Client: Which surface does this minibinder cover on the Leptospira interrogans oxygen tolerance domain protein?

Consultant: It starts along an exposed strand edge and reaches into nearby loops. All structures here are modelled, and every binding outcome is predicted from them rather than measured.

Client: The target sequence is MNRFWTILFLFWIGSLSAEETKFYITRNTFPLGEESYAVFELDMNSRFLIPQKSYSNSDVSISYAGSEENTTIVNFQVFRKRLLKFRIQASKQGVFTLPTLSIEVNGKTFSPPPLKIQVLEKSKVAKRGRGTFFDRFFVLKKKPYPKTQI

The starting binder is GKYEFRIELVRRVETNEYRAKIAQAGAPDDGPAIYDPAWRSPNKTTEEIEAALMRYARDNPDRAARYIEEAARSPFPREPSPAGEEVLAAVQQ

Folding the sequences together gives this model.
């Protein structure tokens, strides 16, 4: 039970396996003309390949946007992970199933089940500070990193 | 003893750009942070930057605490504070 509260942030098996791959979408619901990200979260020591960098269907396009290395230090203990980020953009309003994404991790294919997104009416007030500007200079935490419950 | 704080270091691999966050341990994920483009390409390995951040926090507990306190008053990104510039300088040495 010393890992009970950690289960909400770390998988039971993942503390020593170092191989637990996670997949999530940063924004499941967003206005048309804005973007979301599909993120693969890997252990830092995992080897990976991205055999396909672009995915699309009639309504949704997804493109590889790069990777991030996240190091968290708490009381002189270091936790590391790698985030592979794919940008999600939609061509119209609606509810869509994402194309099936796939990466290779440690020689094995990882393909999460396709998730759905909801794309809302285009925002009448475009937020210039949404992710793009602040992500480069004055970042608002719009989840380019894992959530605090990690 | 130890000051309980959380350091997050994010490296964008393709550009070798860094962003750093120092917060009190247990603080919300969207809390105050150092977000400074001047951290771009510090010409150091991730391990060197981590070691520098850990050393700074260990050797300067009052300054790290002051930075966290200042940043907590402005929970959204802003220009680097004097404490944030000290952290950056220590990382770039």
């Amino acid at each position: 039970m010393n890992r009970f509260w950690t289960i909400l942030f770390l998988f039971w098996i993942g503390s020593l396996s170092a191989e637990e791959t996670k997949f999530y979408i940063t924004r499941n619901t967003f206005p048309l003309g804005e973007e979301s990200y599909a993120v693969f979260e890997l252990d830092m020591n995992s080897r990976f390949l991205i055999p396909q960098k672009s995915y699309s269907n009639s309504d949704v396009s997804i493109s590889y946007a790069g990777s991030e290395e996240n190091t968290t230090i708490v009381n002189f203990q270091v936790f590391r992970k790698r985030l592979l980020k794919f940008r999600i953009q939609a061509s119209k309003q609606g509810v869509f199933t994402l194309p099936t994404l796939s990466i290779e991790v440690n020689g094995k294919t990882f393909s999460p089940p396709p998730l759905k997104i909801q794309v809302l009416e285009k925002s009448k007030v475009a937020k210039r500070g949404r992710g793009t500007f602040f992500d480069r200079f004055f970042v608002l935490k719009k989840k380019p990193y894992p959530k605090t419950q990690i | 003893g130890k000051y309980e704080f959380r350091i997050e270091l994010v490296r964008r691999v393709e550009t070798n750009e860094y962003r750093a966050k120092i917060a009190q341990a247990g603080a919300p994920d969207d809390g105050p942070a150092i977000y400074d483009p001047a951290w771009r390409s510090p010409n150091k390995t991730t391990e060197e930057i981590e070691a520098a951040l850990m050393r700074y926090a260990r050797d300067n507990p009052d300054r790290a605490a002051r930075y966290i306190e200042e940043a907590a008053r402005s929970p959204f990104p802003r220009e680097p504070s004097p404490a944030g510039e000290e952290v950056l300088a220590a990382v770039q040495q």

The first round edits the binder with p.Glu4Ser, p.Ala33Gly, p.Glu47Arg and p.Glu69Asp. Only Glu4, in a loop, touches the target, at Asn75.

Consultant: Predicted affinity is much higher, so this becomes the working design. Ser4 hydrogen-bonds to target Asn75, perhaps helped by its short reach. Arg47, in the first helix, meets target Arg80 despite their like charges, and the binder moves, taking its Pro37 off target Phe137. No edit can take sole credit.

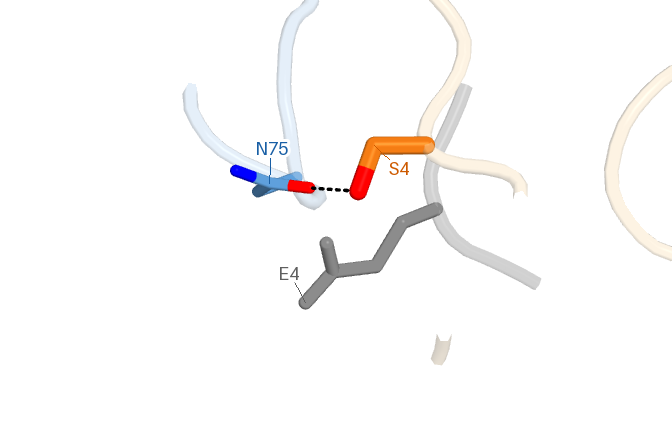
Here p.Glu4Ser is shown by target Asn75, with old side chains gray, new ones orange and target residues blue. Each close-up shows one of several predicted models, with close polar atoms joined by dashes; some don't hold up in repeat predictions, and the text doesn't count them.

Client: What about p.Leu9Ile, p.Val10Ala and p.Glu14Met? In the first strand, Leu9 pairs its backbone with target Thr71, and Val10 rests against target Glu68. Loop residue Glu14 contacts target Gly66 and hydrogen-bonds to the backbone of Ser67.

Consultant: These are expected to hurt badly. No reliable placement emerges, but alanine offers less packing surface and methionine lacks glutamate's hydrogen-bonding oxygens, so either could contribute.

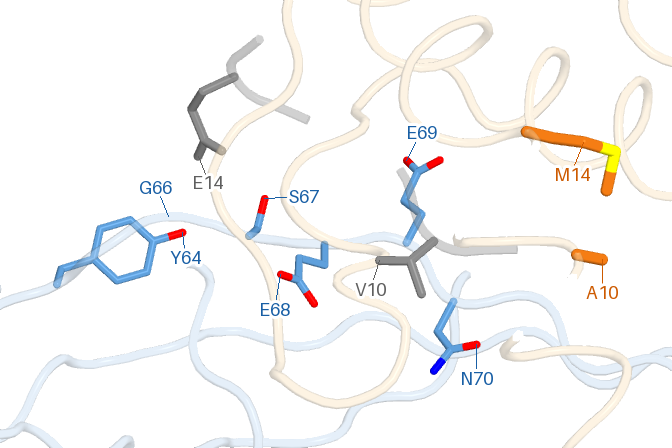
The edits p.Val10Ala and p.Glu14Met are overlaid on the earlier pose near target Gly66, Ser67 and Glu68.

Client: Next come p.Glu8Leu, p.Arg12Asn and p.Ala64Val. In the first strand, Glu8 grazes target Thr71 and Thr72, while Arg12 hydrogen-bonds to the backbone of target Ala65. Helical Ala64 makes no contact.

Consultant: This is expected to be a stronger binder, and it becomes the working design. The binder repositions, with Leu8 against target Thr72 and Asn12 brushing target Ser67 and Glu68. Leucine may suit threonine's methyl group better than a charged side chain does.

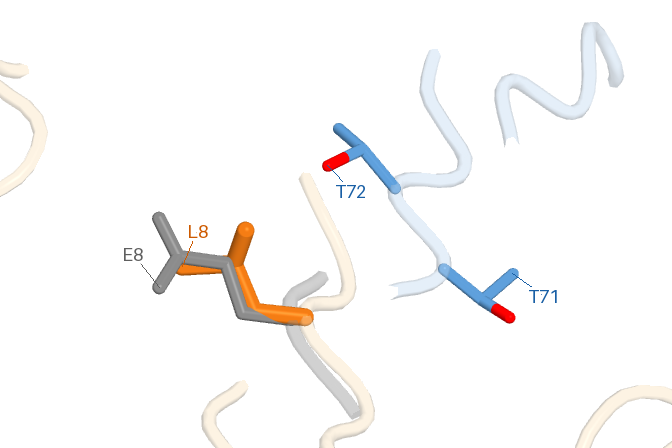
The edit p.Glu8Leu appears beside target Thr71 and Thr72.

Client: And p.Ala57Val, p.Tyr67Leu and p.Pro82Ala? All sit in helices, without lasting target contact.

Consultant: They are predicted to be harmless, with no clear gain, and aren't kept. The new residues also stay off the target, which may explain it, although binder Met54 gains contact with target Val78 and binder Arg58 with target Phe76.

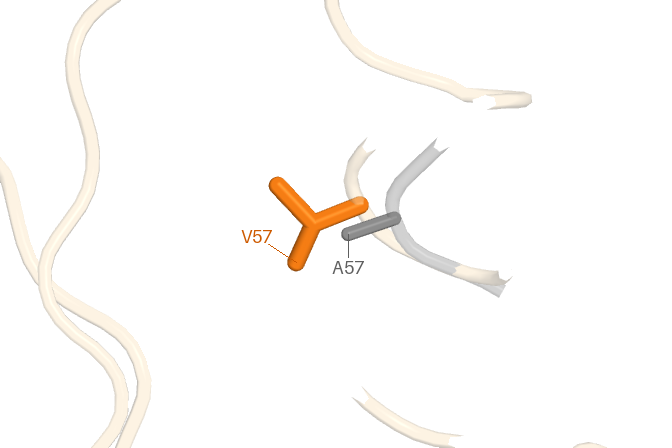
The edit p.Ala57Val is shown with no target residue close enough to draw.

Client: How about p.Ile7Val, p.Arg11Ala, p.Pro75Ala and p.Glu79Ser? Strand residues Ile7 and Arg11 pair with target Ile73 and Glu69, respectively, and lean on their side chains, Arg11 through a salt bridge. The other two are in a loop, out of contact.

Consultant: Predicted affinity is far lower, and the complex cannot be modelled with confidence. Alanine cannot form that salt bridge and valine shortens a hydrophobic contact, both plausible costs.

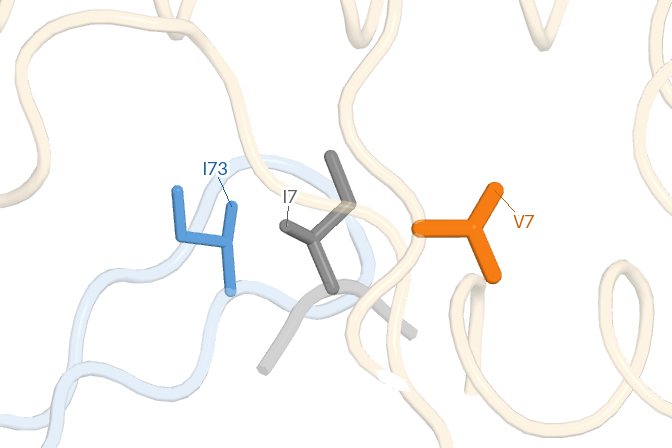
The edit p.Ile7Val is superimposed on the earlier pose beside target Ile73.

Client: Consider p.Leu9Arg, p.Ala25Arg, p.Glu50Met and p.Glu79Leu. Leu9 pairs with target Thr71, loop residue Ala25 grazes target Val74, and Glu79 touches nothing. From the first helix, Glu50 hydrogen-bonds to target Thr71, contacts Ile73 and forms a salt bridge with Arg80.

Consultant: The set is predicted to be very harmful, leaving no trustworthy pose. Methionine cannot replace Glu50's polar bonds, and a charge at binder position 9 may disturb the strand.

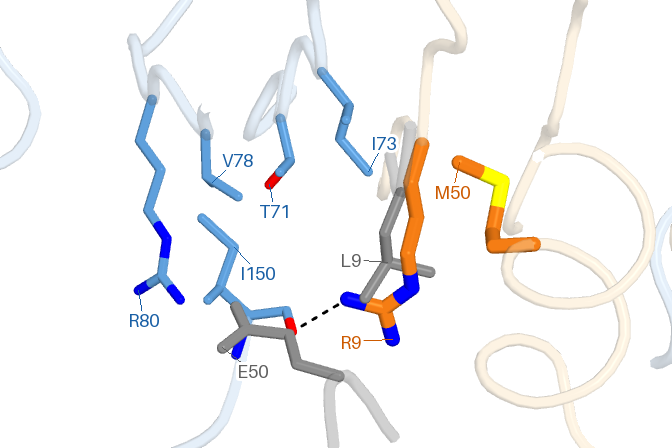
The edits p.Leu9Arg and p.Glu50Met appear with target Thr71, Ile73, Val78 and Arg80.

Client: What of p.Lys2Glu, p.Lys21Arg and p.Asp36Met? Lys21 is in the second strand, the others are in loops, and none has lasting target contact.

Consultant: They are expected to help and enter the working design. The binder settles differently: Arg21 and Arg19 now lie against target Phe134, and Met36 skims target Phe133. Arginine's flat, charged tip suits aromatic rings, which may account for the gain.

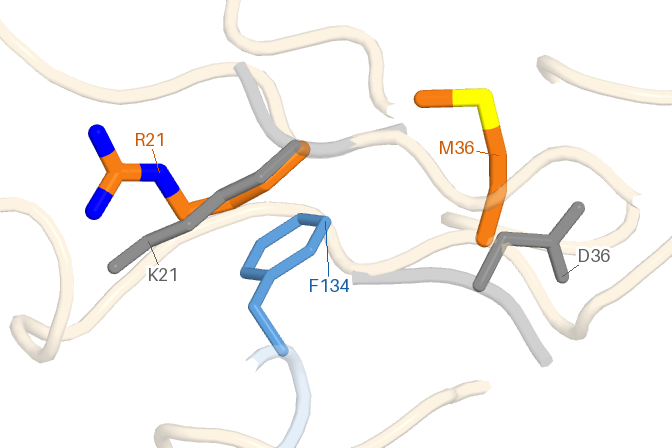
The edits p.Lys21Arg and p.Asp36Met are shown with target Phe134, the old binder overlaid on the new pose.

Client: Next are p.Ser4Lys, p.Leu8Met and p.Glu85Ala. Ser4 bonds to target Asn75, Leu8 now rests on target Phe134, and Glu85, in the third helix, grazes target Lys147.

Consultant: Predicted affinity is about the same, so the working design stands. Met8 keeps the Phe134 contact, as another hydrophobic residue might. Lys4 and Ala85 lose their contacts, suggesting that neither is essential.

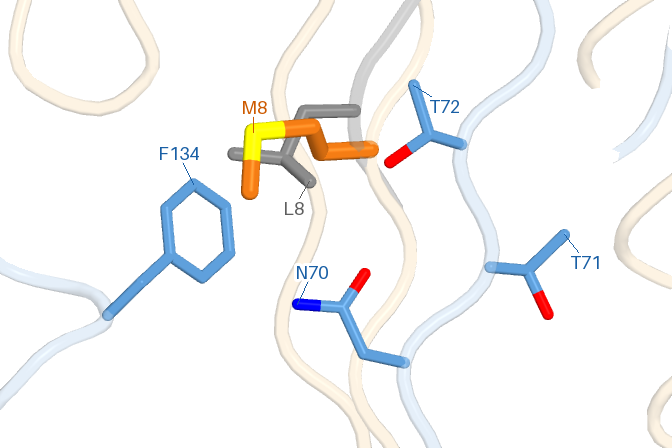
The edit p.Leu8Met appears with target Asn70, Thr71, Thr72 and Phe134.

Client: And p.Arg11Glu, p.Glu17Val and p.Arg19Phe? Arg11 holds target Glu69. In the second strand, Glu17 brushes target Phe137 and Tyr145, while Arg19 contacts target Phe133, Phe134 and Phe137 and hydrogen-bonds to Phe133's backbone.

Consultant: This is expected to be a much weaker binder, sitting in a different pose. Glu11 leaves target Glu69 for Tyr64, plausibly through charge repulsion. Val17 meets target Tyr145, and Phe19 keeps the aromatic contacts but loses the hydrogen bond.

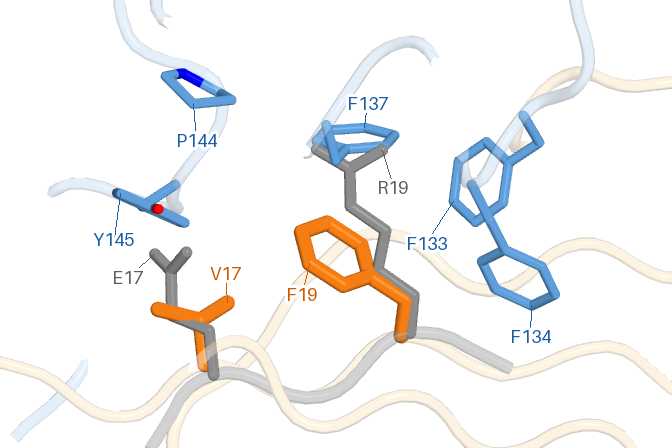
The edits p.Arg19Phe and p.Glu17Val are shown near target Phe133, Phe134, Phe137 and Tyr145, the old binder overlaid on the new pose.

Client: What about p.Arg6Trp, p.Val13Leu and p.Ala38Val? Strand residue Arg6 lies across target Thr72 and Val74. In loops, Val13 pairs with target Ser67 and touches Glu68 and Glu69, while Ala38 meets target Tyr145.

Consultant: They are expected to hurt. Trp6 retains only Val74, Leu13 additionally reaches target Arg82, and Val38 switches to target Phe133. The added bulk may be what displaces the binder, whose Asp30 leaves target Thr132.

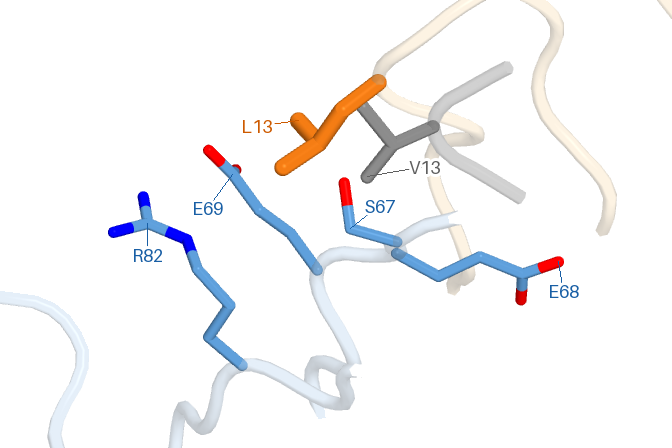
The edit p.Val13Leu appears with target Ser67, Glu68, Glu69 and Arg82.

Client: Then p.Asn12Lys, p.Tyr18His and p.Glu79Leu? Asn12 now touches target Phe137 and hydrogen-bonds to the backbone of Phe138. Tyr18, in the second strand, has no contact, and Glu79 grazes target Arg136.

Consultant: Predicted affinity is much lower, with no dependable model of the complex. Lysine may fit poorly beside those rings, or His18 may unsettle the fold, but the cause remains unclear.

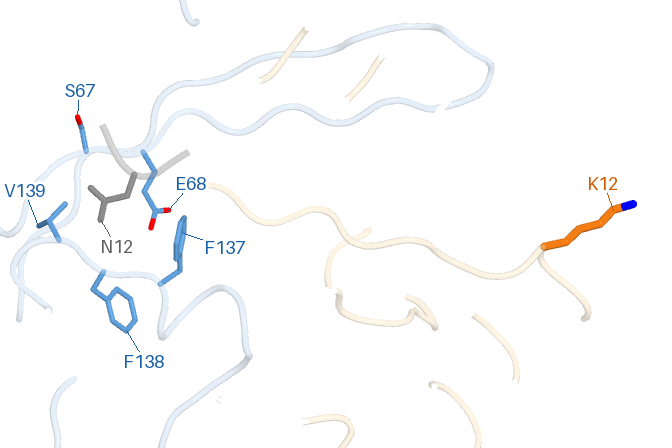
The edit p.Asn12Lys is overlaid on the earlier pose near target Phe137 and Phe138.

Client: How do p.Asn12Trp, p.Ala38Tyr and p.Arg78Tyr fare? Asn12 meets target Phe137 and Phe138, Ala38 meets target Tyr145, and loop residue Arg78 skims target Phe133.

Consultant: They are predicted to be neutral and aren't kept. The binder shifts, and Trp12 spreads over target Ala65 through Glu68, plus Lys85 and Pro144. Tyr38 loses contact, Tyr78 grazes target Thr132, and binder Arg19 and Asp30 leave target Phe134 and Thr132. Tryptophan's broad surface may offset these losses, so Asn12's hydrogen bond seems replaceable.

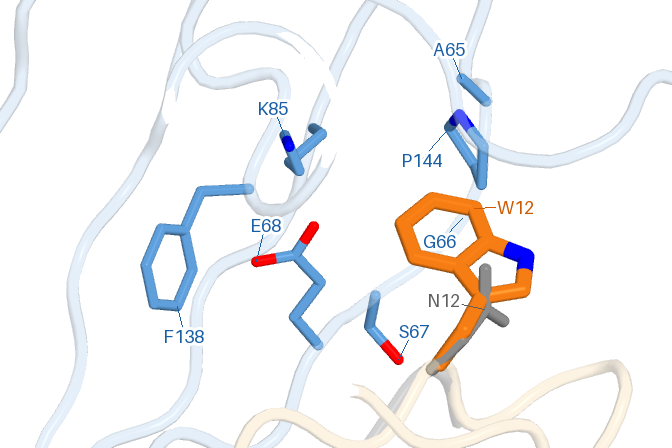
The edit p.Asn12Trp appears with target Ala65 through Glu68, Lys85 and Pro144.

Client: Consider p.Leu9Thr, p.Glu17Ile, p.Asp29Ile and p.Arg78Leu. Leu9 pairs with target Thr71. Glu17 lightly touches target Phe137 and Tyr145, loop residue Asp29 target Phe134, and Arg78 target Phe133.

Consultant: This is expected to be a weaker binder. Thr9 preserves the backbone bond, while the other three lose their light contacts. Leucine's side chain may support the binder's own fold, though that isn't isolated here.

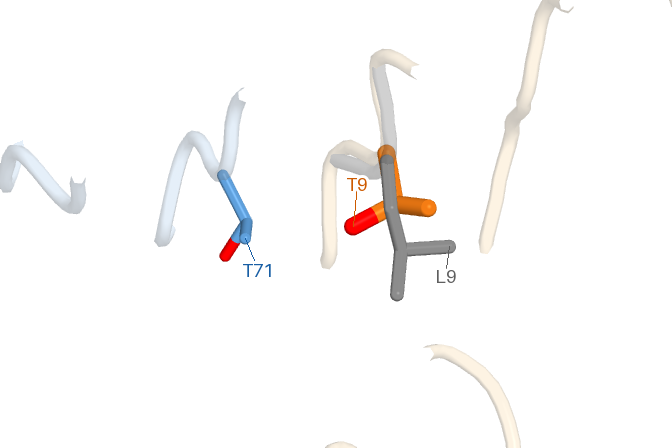
The edit p.Leu9Thr is shown by target Thr71, the old binder overlaid on the new pose.

Client: And p.Glu17Ile with p.Ala20Tyr and p.Met36Ile? Glu17 brushes target Phe137 and Tyr145, neighbouring strand residue Ala20 target Phe134, and Met36 target Phe133.

Consultant: These are predicted to be harmful. All three lose contact as the binder moves. Binder Arg19 and Pro80 also stop resting on target Phe133, and Asp30 on Thr132, suggesting a poorer fit to the aromatic patch.

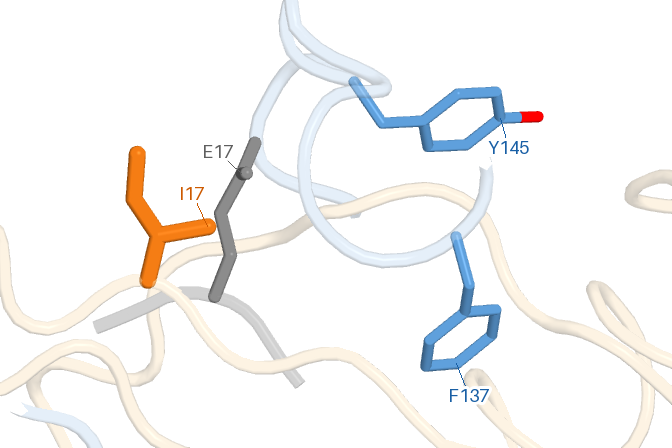
The edit p.Glu17Ile appears with target Phe137 and Tyr145.

Client: What of p.Phe5Glu, p.Glu14His, p.Glu79Val and p.Glu85Arg? Strand residue Phe5 skims target Ile73 through Asn75, and Glu14 meets target Gly66 and Ser67. Glu79 and Glu85 graze target Arg136 and Lys147, respectively.

Consultant: Predicted affinity is lower. Glu5 and His14 keep their contacts, but Val79 and Arg85 don't. The binder shifts, its Leu8 and Val10 leaving target Phe134 and its Arg19 slipping off Phe133's side. That lost aromatic packing may be the cost.

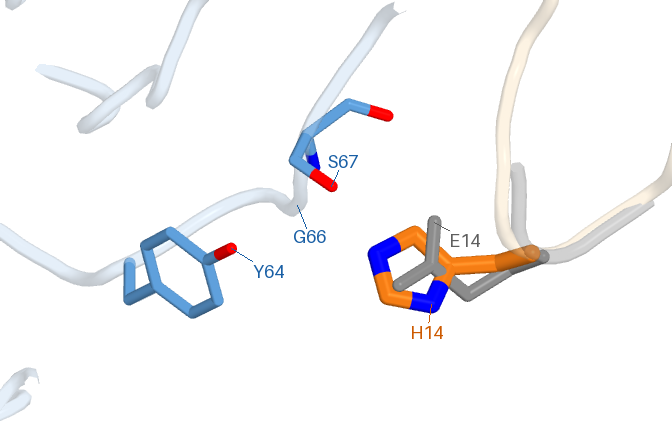
The edit p.Glu14His is shown with target Tyr64, Gly66 and Ser67, the old binder overlaid on the new pose.

Client: What about p.Leu9Glu, p.Asp29Ser and p.Pro80Arg? Leu9 pairs with target Thr71, Asp29 grazes target Phe134, and loop residue Pro80 sits against target Phe133 and Ile150.

Consultant: They are expected to hurt greatly. Glu9 keeps the backbone bond, but Ser29 and Arg80 make no contact. The binder moves, losing the packing of its Leu8 and Arg21 against target Phe134, and of Arg19 against Phe133. Proline's compact ring probably suits that hydrophobic spot better than arginine.

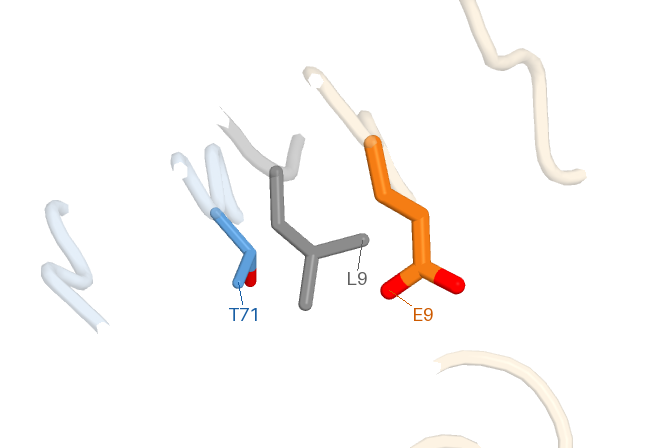
The edit p.Leu9Glu appears beside target Thr71.

Client: Which design comes out best?

Consultant: The one combining rounds one, three and seven. Its modelled interface is confident, and its predicted affinity is far above the starting binder's.

Its sequence is GEYSFRILLVRNVETNEYRARIAQAGAPDDGPGIYMPAWRSPNKTTREIEAALMRYARDNPDRVARYIDEAARSPFPREPSPAGEEVLAAVQQ

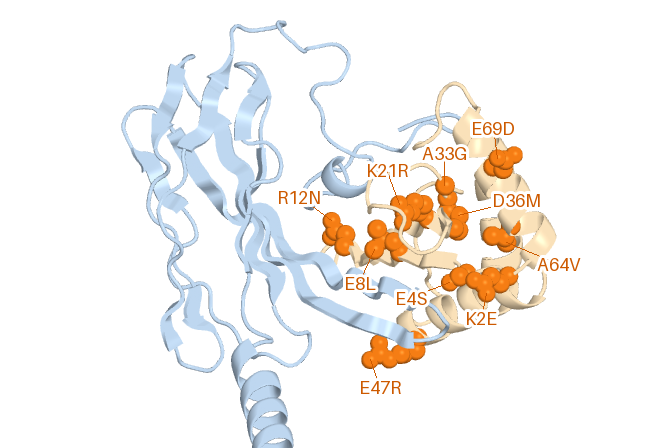
The whole final complex has the target pale blue, the binder pale orange and side chains changed from the start as orange spheres.

Client: So what does this target want?

Consultant: The predictions favor backbone pairing of binder Ile7, Leu9, Arg11 and Val13 with target Ile73, Thr71, Glu69 and Ser67. They favor complementary charges too: binder Arg11 for target Glu69, and binder Glu50 for target Arg80. The target's Phe133 and Phe134 patch suits hydrophobic binder residues, namely leucine or methionine at 8, Val10 and Pro80, alongside Arg19 and Arg21. Binder Met54 covers target Ile73 and Val78, while positions 4 and 12 allow some variety.

They disfavor removing those salt bridges or pulling away from the aromatic patch. Every round replacing binder Leu9, Glu17 or Glu79 also lowers predicted affinity, but those edits always come with others, so the individual blame is uncertain.